Interviewer: The target is the VCBS repeat-containing protein from Flavobacterium: MIEKETDLNYSKVVKSFFKDNSDLEVIIKGNIDNLKESYIEVKTKTNSKKYFEEIPAQGTDGFYIADFNGDGKKDFKIVCYYMGSGLASLNVRVIYFFQKDDKKFTKISFDDKIGKNITERDLNADGNFEIITMTLQNHKNHNYWLFNLYNFVNENLVCVNNLMNYPIMVQYLFEENYKVTKKLTMKEMKKYELKRPKEFLIDN

The starting nanobody, numbered sequentially along the chain, is: EVQLVESGGGLVQAGESLRLSCAASGSITDINYMGWYRQPPGKQREGVAAILESGKAIYAESVKGRFAISKANAKNTVYLQMNSLRPEDTAVYYCKVMKGFAEYWGQGTQVTVSS

Here is the predicted structure of the unmutated complex.
């Protein structure tokens, strides 16, 4: 991994990423003055494409390679942490690139909260990782961590909460809301199903 | 359960430096991150800096380049080096630890920057 500071240039070459053993190059360009000018450039032997993404000034915090959707092609994921506002202010931007034919990608990205061990799991052992999101949800003046499940299917992200009785809500206790409430029923939690994660973007 | 003890606050002149410390004790395994937050007079508490388990530092834009967060892993202590302080940095500074789904906060330490 090669990382450069200050100008927010970051590049990574992944050798033999594709089945024909050709390399993948990912270039990340941040823009401190205007985040709307930030992008991720994906270069292959045969093509190059820039994908819009607001990249925090400090760059990226993780680069992961796996077959996340079980289609036999390598995919990659980029993770960026950033400080937002409010009490639960540390956020993460999660950016998936799912490989499709001709060394092209579908980019899917969204905002999440840090939960180190809950982002992806193969909960039903089908080889397609379930993406687990964790967001802060208010319900009747109490705060909860809200969890939803998704799979990547047909070049899109699909809510699959029904596979494992999601959404799940776990009470988050803070200062003015330290009163423990009754456990929510599945019917009450179902009302908070999110068909899409927060700040969802898709680029084919 | 995590206990946090902050130290190092005080009164300084604009342009000077301070170093804050936060020592974590108790049940300190599985910490997702440690960080510093501040509450300026009459304003809501806001994030300042965080340090991830990996050692990566994350900063609010208003302090980037002036503040540096670091961690002494053997002591479970996080530090905030605050350089080139400005009057607008005046606030109560709070240490925070995120462990699993729970947040733990220190009692806060006052930093006052006079012009």
């Amino acid at each position: 991994m090669i990382e450069k500071e200050t100008d927010l240039n970051y590049s990574k070459v992944v050798k033999s990423f594709f089945k024909d053993n050709s390399d993948l190059e990912v270039i990340i360009k941040g823009n401190i003055d205007n985040l709307k000018e930030s992008y991720i450039e994906v270069k292959t032997k045969t093509n190059s494409k820039k994908y819009f993404e607001e990249i925090p000034a400090q760059g990226t915090d993780g680069f992961y390679i796996a077959d996340f959707n079980g289609d036999g092609k390598k995919d990659f994921k980029i993770v960026c942490y950033y400080m937002g506002s409010g009490l639960a202010s540390l956020n993460v931007r999660v950016i998936y690139f799912f490989q499709k034919d001709d060394k092209k990608f579908t980019k899917i990205s969204f905002d999440d909260k840090i939960g180190k061990n809950i982002t992806e799991r193969d909960l039903n052992a089908d080889g397609n990782f379930e993406i687990i999101t964790m967001t802060l949800q208010n319900h009747k003046n109490h705060n909860y961590w809200l969890f939803n499940l998704y799979n990547f299917v047909n070049e899109n992200l699909v809510c699959v909460n029904n596979l494992m009785n999601y959404p799940i809500m776990v009470q988050y206790l803070f200062e003015e809301n330290y009163k423990v409430t009754k456990k929510l029923t599945m019917k009450e939690m179902k009302k908070y199903e999110l068909k899409r994660p927060k700040e969802f973007l898709i680029d084919n | 359960e995590v206990q946090l003890v902050e130290s190092g606050g005080g009164l300084v002149q604009a342009g000077e430096s301070l170093r804050l410390s936060c020592a974590a004790s108790g049940s300190i395994t599985d910490i997702n991150y440690m960080g510093w937050y501040r509450q300026p007079p009459g304003k809501q508490r806001e994030g300042v800096a965080a340090i991830l388990e990996s050692g990566k530092a994350i900063y609010a834009e208003s302090v980037k380049g002036r503040f540096a967060i670091s961690k002494a892993n053997a002591k479970n202590t996080v530090y905030l080096q605050m350089n080139s302080l400005r009057p607008e940095d005046t606030a109560v500074y709070y240490c925070k630890v995120m462990k699993g789904f729970a947040e733990y906060w220190g009692q806060g330490t006052q930093v006052t920057v006079s012009s």

Designer: Every structure and every effect on binding here is a computational prediction, not a measurement.

Interviewer: Is the binder swap N32T predicted to improve on the starting design?

Designer: No, it is a step backward. N32, in CDR1, brushes the target's I114, G115 and K116, while threonine makes no lasting contact. The branched side chain may lack the reach. The starting design remains the parent, our best so far.

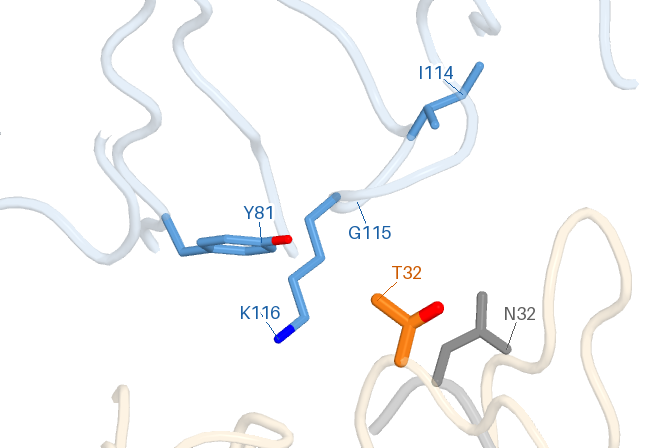
N32T near target I114, G115 and K116, with the old side chain gray, the new one orange and target residues blue. The close-ups each come from a single predicted structure, whose polar contacts are dashed; the text counts only contacts that most of the models share.

Interviewer: Which should bind more tightly, the M98F variant or the parent?

Designer: Neither; they look equivalent in the prediction. In CDR3, methionine grazes the target's W145, whereas phenylalanine rests against its M134. One greasy contact seems to stand in for another, and the parent stays.

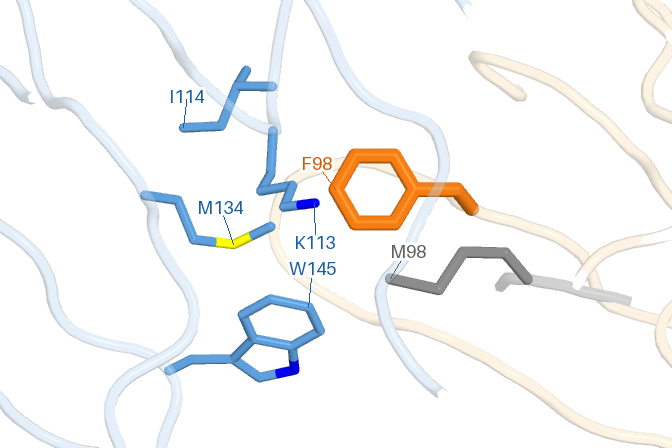
M98F with target M134 and W145.

Interviewer: Are Y33R, I58V and E103I together tolerated without loss of affinity?

Designer: No, predicted affinity falls sharply, and the binder cannot be placed reliably. In the parent, Y33 leans on target L90, I58 in CDR2 nestles among target Q58, Y81, Y82, M83 and L90, and E103 in CDR3 hydrogen-bonds to target Y172. Putting charge beside a leucine, shrinking a well-packed side chain or removing that bond could each hurt.

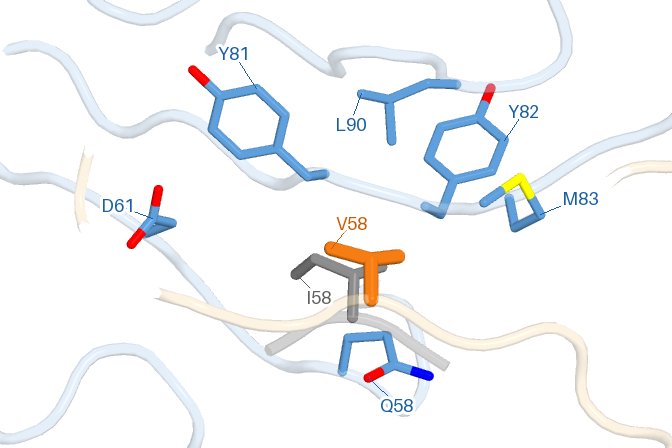
I58V among target Y81, Y82, M83 and L90.

Interviewer: Suppose we swap in D30G, K56F and E103D. Is that an upgrade?

Designer: Yes, a predicted upgrade, and the new parent. In CDR2, K56 gives up a salt bridge to target D61 and hydrogen bonds to the target's Q58 and T60 backbone; F56 instead lies against target T60, D61 and Y81. D103 keeps the bond to Y172, and position 30 stays off the interface.

The binder's Y33 and M98 also reach target S89, and its Y37 reaches L87, though I58 leaves Q58. Burying a ring may be worth more than an exposed salt bridge, but no swap is isolated.

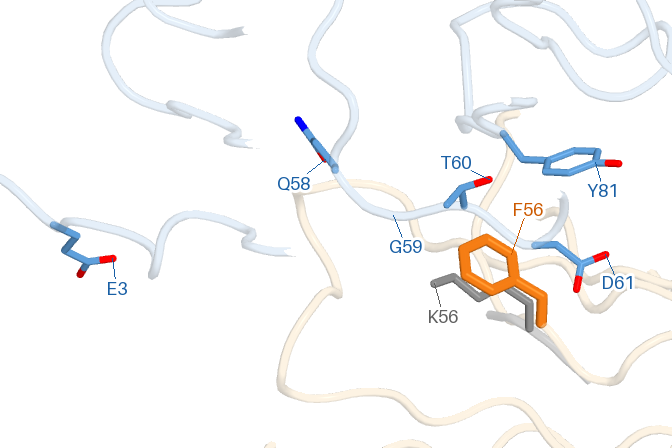
K56F with target T60, D61 and Y81.

Interviewer: Gain, loss or no change from M98F with F101L?

Designer: A computed gain, and both carry forward. F98 keeps methionine's contact with target S89 and adds W145. L101, also in CDR3, retains the contacts with target M134, W145 and F147 and the backbone hydrogen bond to W145, and adds V170. Leucine may fit this hydrophobic patch better. M98F alone was neutral, but in a different parent, so the credit remains shared.

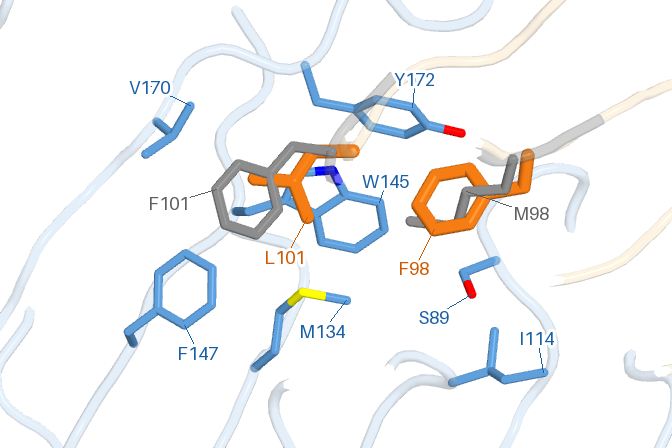
F101L and M98F with target S89, M134, W145, F147 and V170.

Interviewer: Does Y33A with I58L improve on the parent?

Designer: No, it is a long way backward in the prediction. Y33 covers target S89 and L90, while alanine only skims L90. L58 trades target M83 for Q58 and L90, and the binder's F98 moves from W145 to L90. Losing the ring probably leaves a gap, although the reshaped side chain at 58 may contribute.

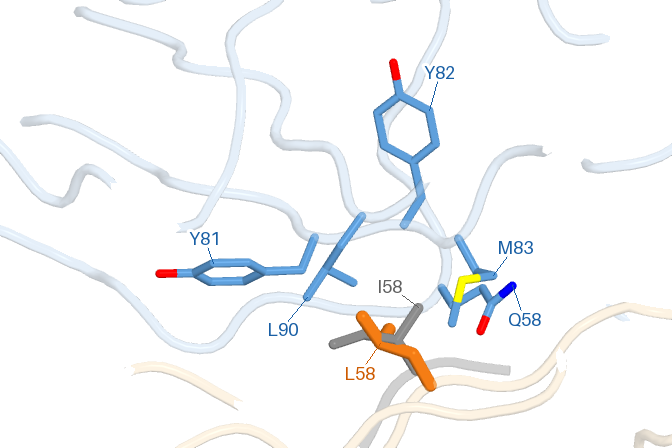
I58L among target Q58, Y81, Y82, M83 and L90.

Interviewer: Which binds more tightly, the F98T variant or the parent?

Designer: The parent is expected to. Threonine loses phenylalanine's hold on target S89 and W145. The binder's Y33 gains a hydrogen bond to the S89 backbone and its W105 meets target F174, but these apparently don't compensate. Position 98 seems to need a large nonpolar side chain.

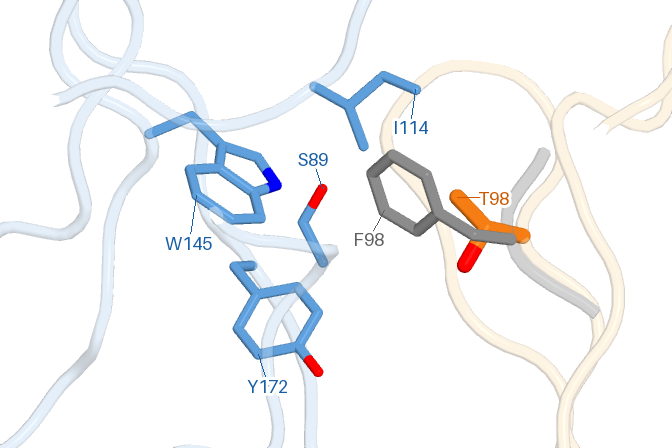
F98T with target S89 and W145.

Interviewer: Are S54Y, F98E and L101F tolerated together?

Designer: No, much of the modelled affinity is lost, and the pose shifts. In CDR2, Y54 drops serine's hydrogen bond to target D61. E98 abandons target S89 and W145, plausibly because a carboxylate suits that indole poorly. F101 keeps target M134 and F147 but loses W145 and V170. Other binder contacts with the target's L87, S89 and L90 go too, so the damage is widespread.

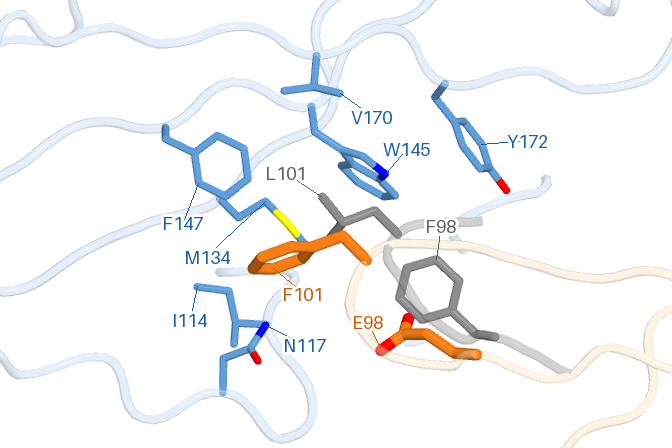
L101F and F98E with target M134, W145, F147 and V170.

Interviewer: Would N32S with Y33M be an upgrade?

Designer: No, a predicted downgrade. S32 loses asparagine's faint touch on target K116. M33 holds target L90 but not S89, while the binder's F98 picks up I114. A flexible chain may cover this loop less well than a flat ring, though changing N32 has also hurt by itself.

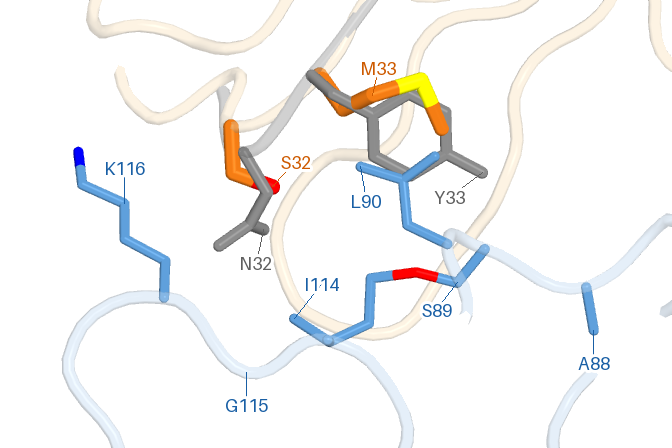
Y33M and N32S with target S89, L90 and K116.

Interviewer: Gain, loss or no change from S54T, Y59L and F98K?

Designer: A large predicted loss, with no trustworthy binding arrangement. In the parent, S54 bonds to target D61, the backbone of Y59 in CDR2 bonds to target Q58, and F98 sits against S89 and W145. A charge replacing that ring is a reasonable suspect, but either CDR2 swap could matter.

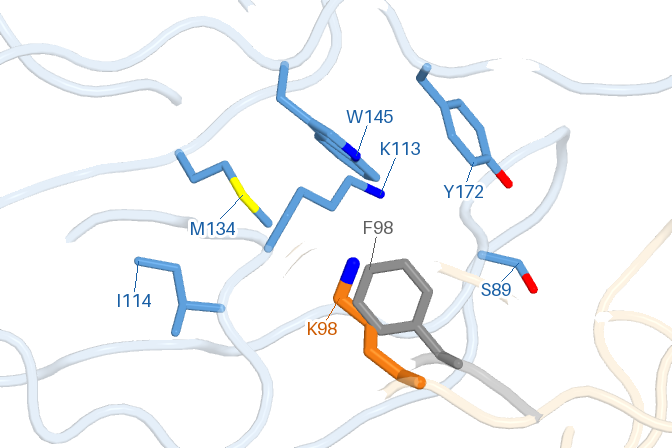
F98K with target S89 and W145.

Interviewer: Is the combination of A57F, L101M and A102Y an improvement?

Designer: No, it is computed to be far worse. F57 in CDR2 merely grazes target Q58, and position 102 in CDR3 trades a light touch on target Y172 for one on Q171. M101 keeps leucine's partners except V170. The binder's Y37 and I58 gain contacts, but its Y33 and F98 leave target S89, and A50 leaves L90. The added rings seem to disturb the fit while burying little.

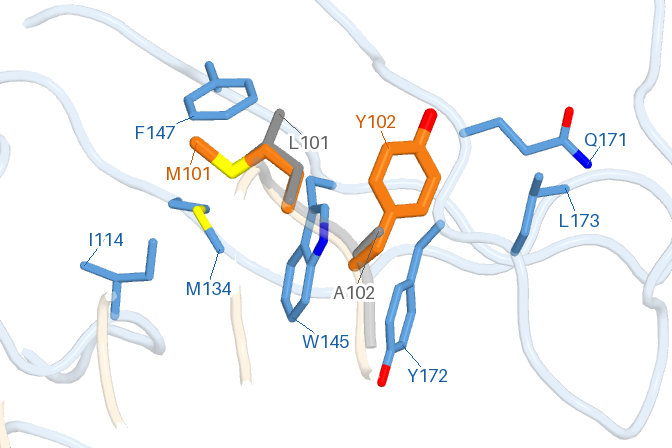
L101M and A102Y with target M134, W145, F147, Q171 and Y172.

Interviewer: Which binds more tightly, the parent or a variant with L52Y, S54K and A57T?

Designer: The parent, by a wide predicted margin. Among these CDR2 swaps, Y52 keeps target Y81 and adds L90, which the binder's I58 also reaches, and T57 just brushes Q58. But K54 loses the bond to target D61 without forming a salt bridge, and the binder's Y33 and F98 again leave S89. An opposite charge nearby doesn't guarantee pairing.

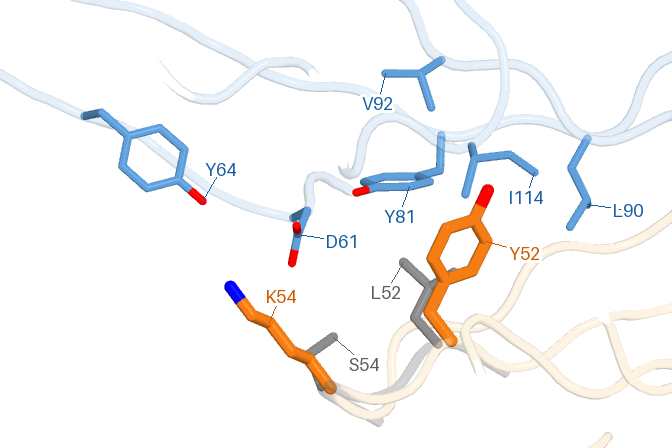
L52Y and S54K with target D61, Y81 and L90.

Interviewer: Is Y33F tolerated without loss of affinity?

Designer: Yes, and predicted affinity even improves, making this the parent. The ring keeps target S89 and L90 and adds I114. The binder's K96 and D103 gain hydrogen bonds to the S89 backbone, though L101 loses V170. Only a hydroxyl is removed, so the ring presumably settles better among these nonpolar neighbours without it.

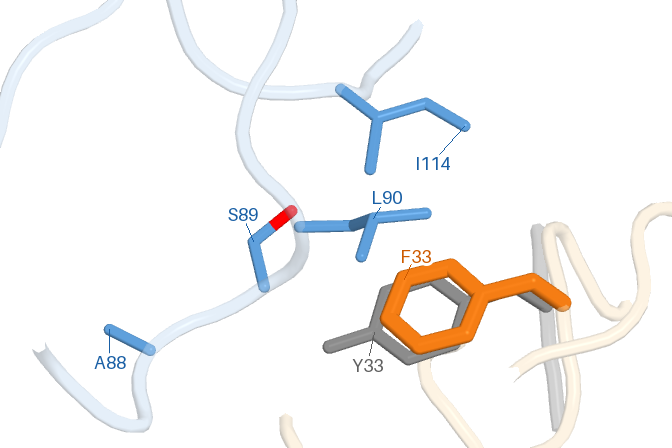
Y33F with target S89, L90 and I114.

Interviewer: Suppose we swap in F33I, I58D and Y59F. An upgrade?

Designer: No, a severe predicted downgrade, with no dependable pose. The swaps remove the ring covering target S89, L90 and I114, and put an acid where I58 meets target Y81, Y82 and M83. Burying that charge is probably costly. Y59 bonds to target Q58 through its backbone, which phenylalanine could preserve, but its effect isn't separated.

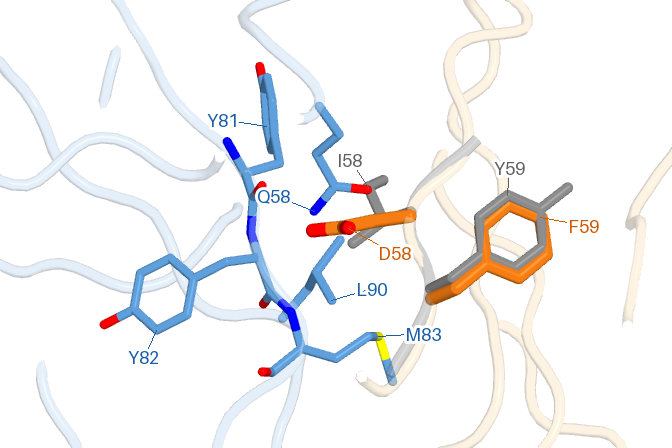
I58D and Y59F laid onto the parent's pose, with target Q58, Y81, Y82 and M83.

Interviewer: Gain, loss or no change from F56K with D103V?

Designer: A heavy computed loss, and the binder's position becomes uncertain. The parent's F56 lies along target G59, T60 and D61, while D103 hydrogen-bonds to target Y172 and the S89 backbone. Valine's side chain cannot make such bonds. Lysine served at 56 in the starting design, which makes me suspect D103V, without proof.

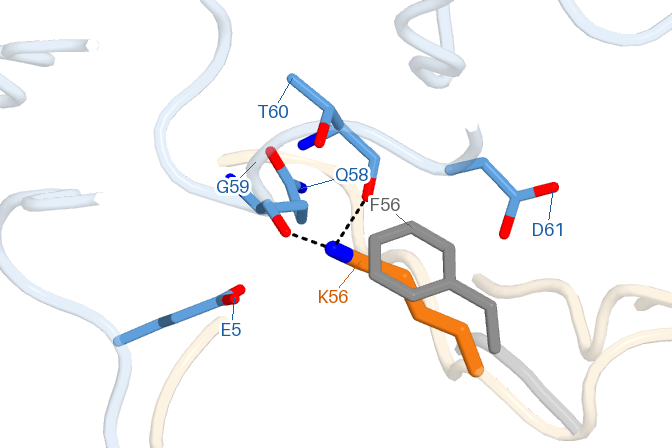
F56K with target G59, T60 and D61.

Interviewer: Which design is best overall?

Designer: The one carrying D30G, Y33F, K56F, M98F, F101L and E103D. It is predicted to bind far better than the start, with a confidently modelled interface: EVQLVESGGGLVQAGESLRLSCAASGSITGINFMGWYRQPPGKQREGVAAILESGFAIYAESVKGRFAISKANAKNTVYLQMNSLRPEDTAVYYCKVFKGLADYWGQGTQVTVSS

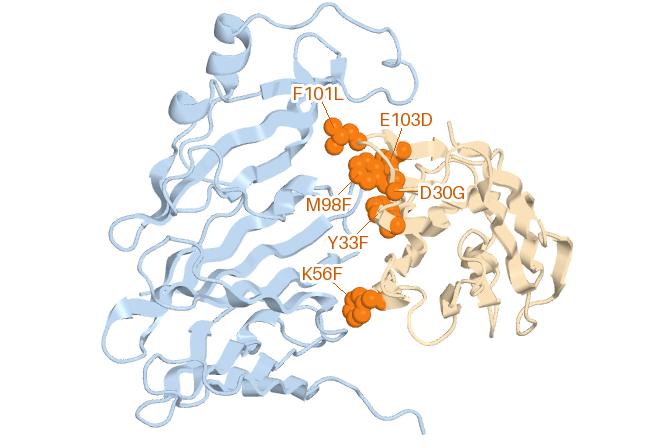
The final complex, with the target pale blue, the binder pale orange and side chains that differ from the start as orange spheres.

Interviewer: What does this target want from a binder?

Designer: The predictions favor nonpolar coverage around its L87 to L90 loop. That means phenylalanine at binder position 33, against target S89, L90 and I114, and a large hydrophobic residue at 98, reaching W145. Framework residues Y37, R45 and W105 surround target L87. On either side, the best design sets L101 against target M134, W145 and F147, I58 against Y81, Y82 and M83, and F56 along G59 to D61.

They also favor keeping the polar anchors: binder S54 to target D61, an acid at 103 to Y172, K96 to the loop's backbone, and the backbone bonds from binder 59 and 101.

They disfavor replacing N32, losing the ring at 33, putting threonine at 98, adding charge at 33, 58 or 98, enlarging 54, 57 or 102, and making 103 hydrophobic. Only N32T, F98T and Y33F show a predicted change from a single swap, so the other preferences are more tentative.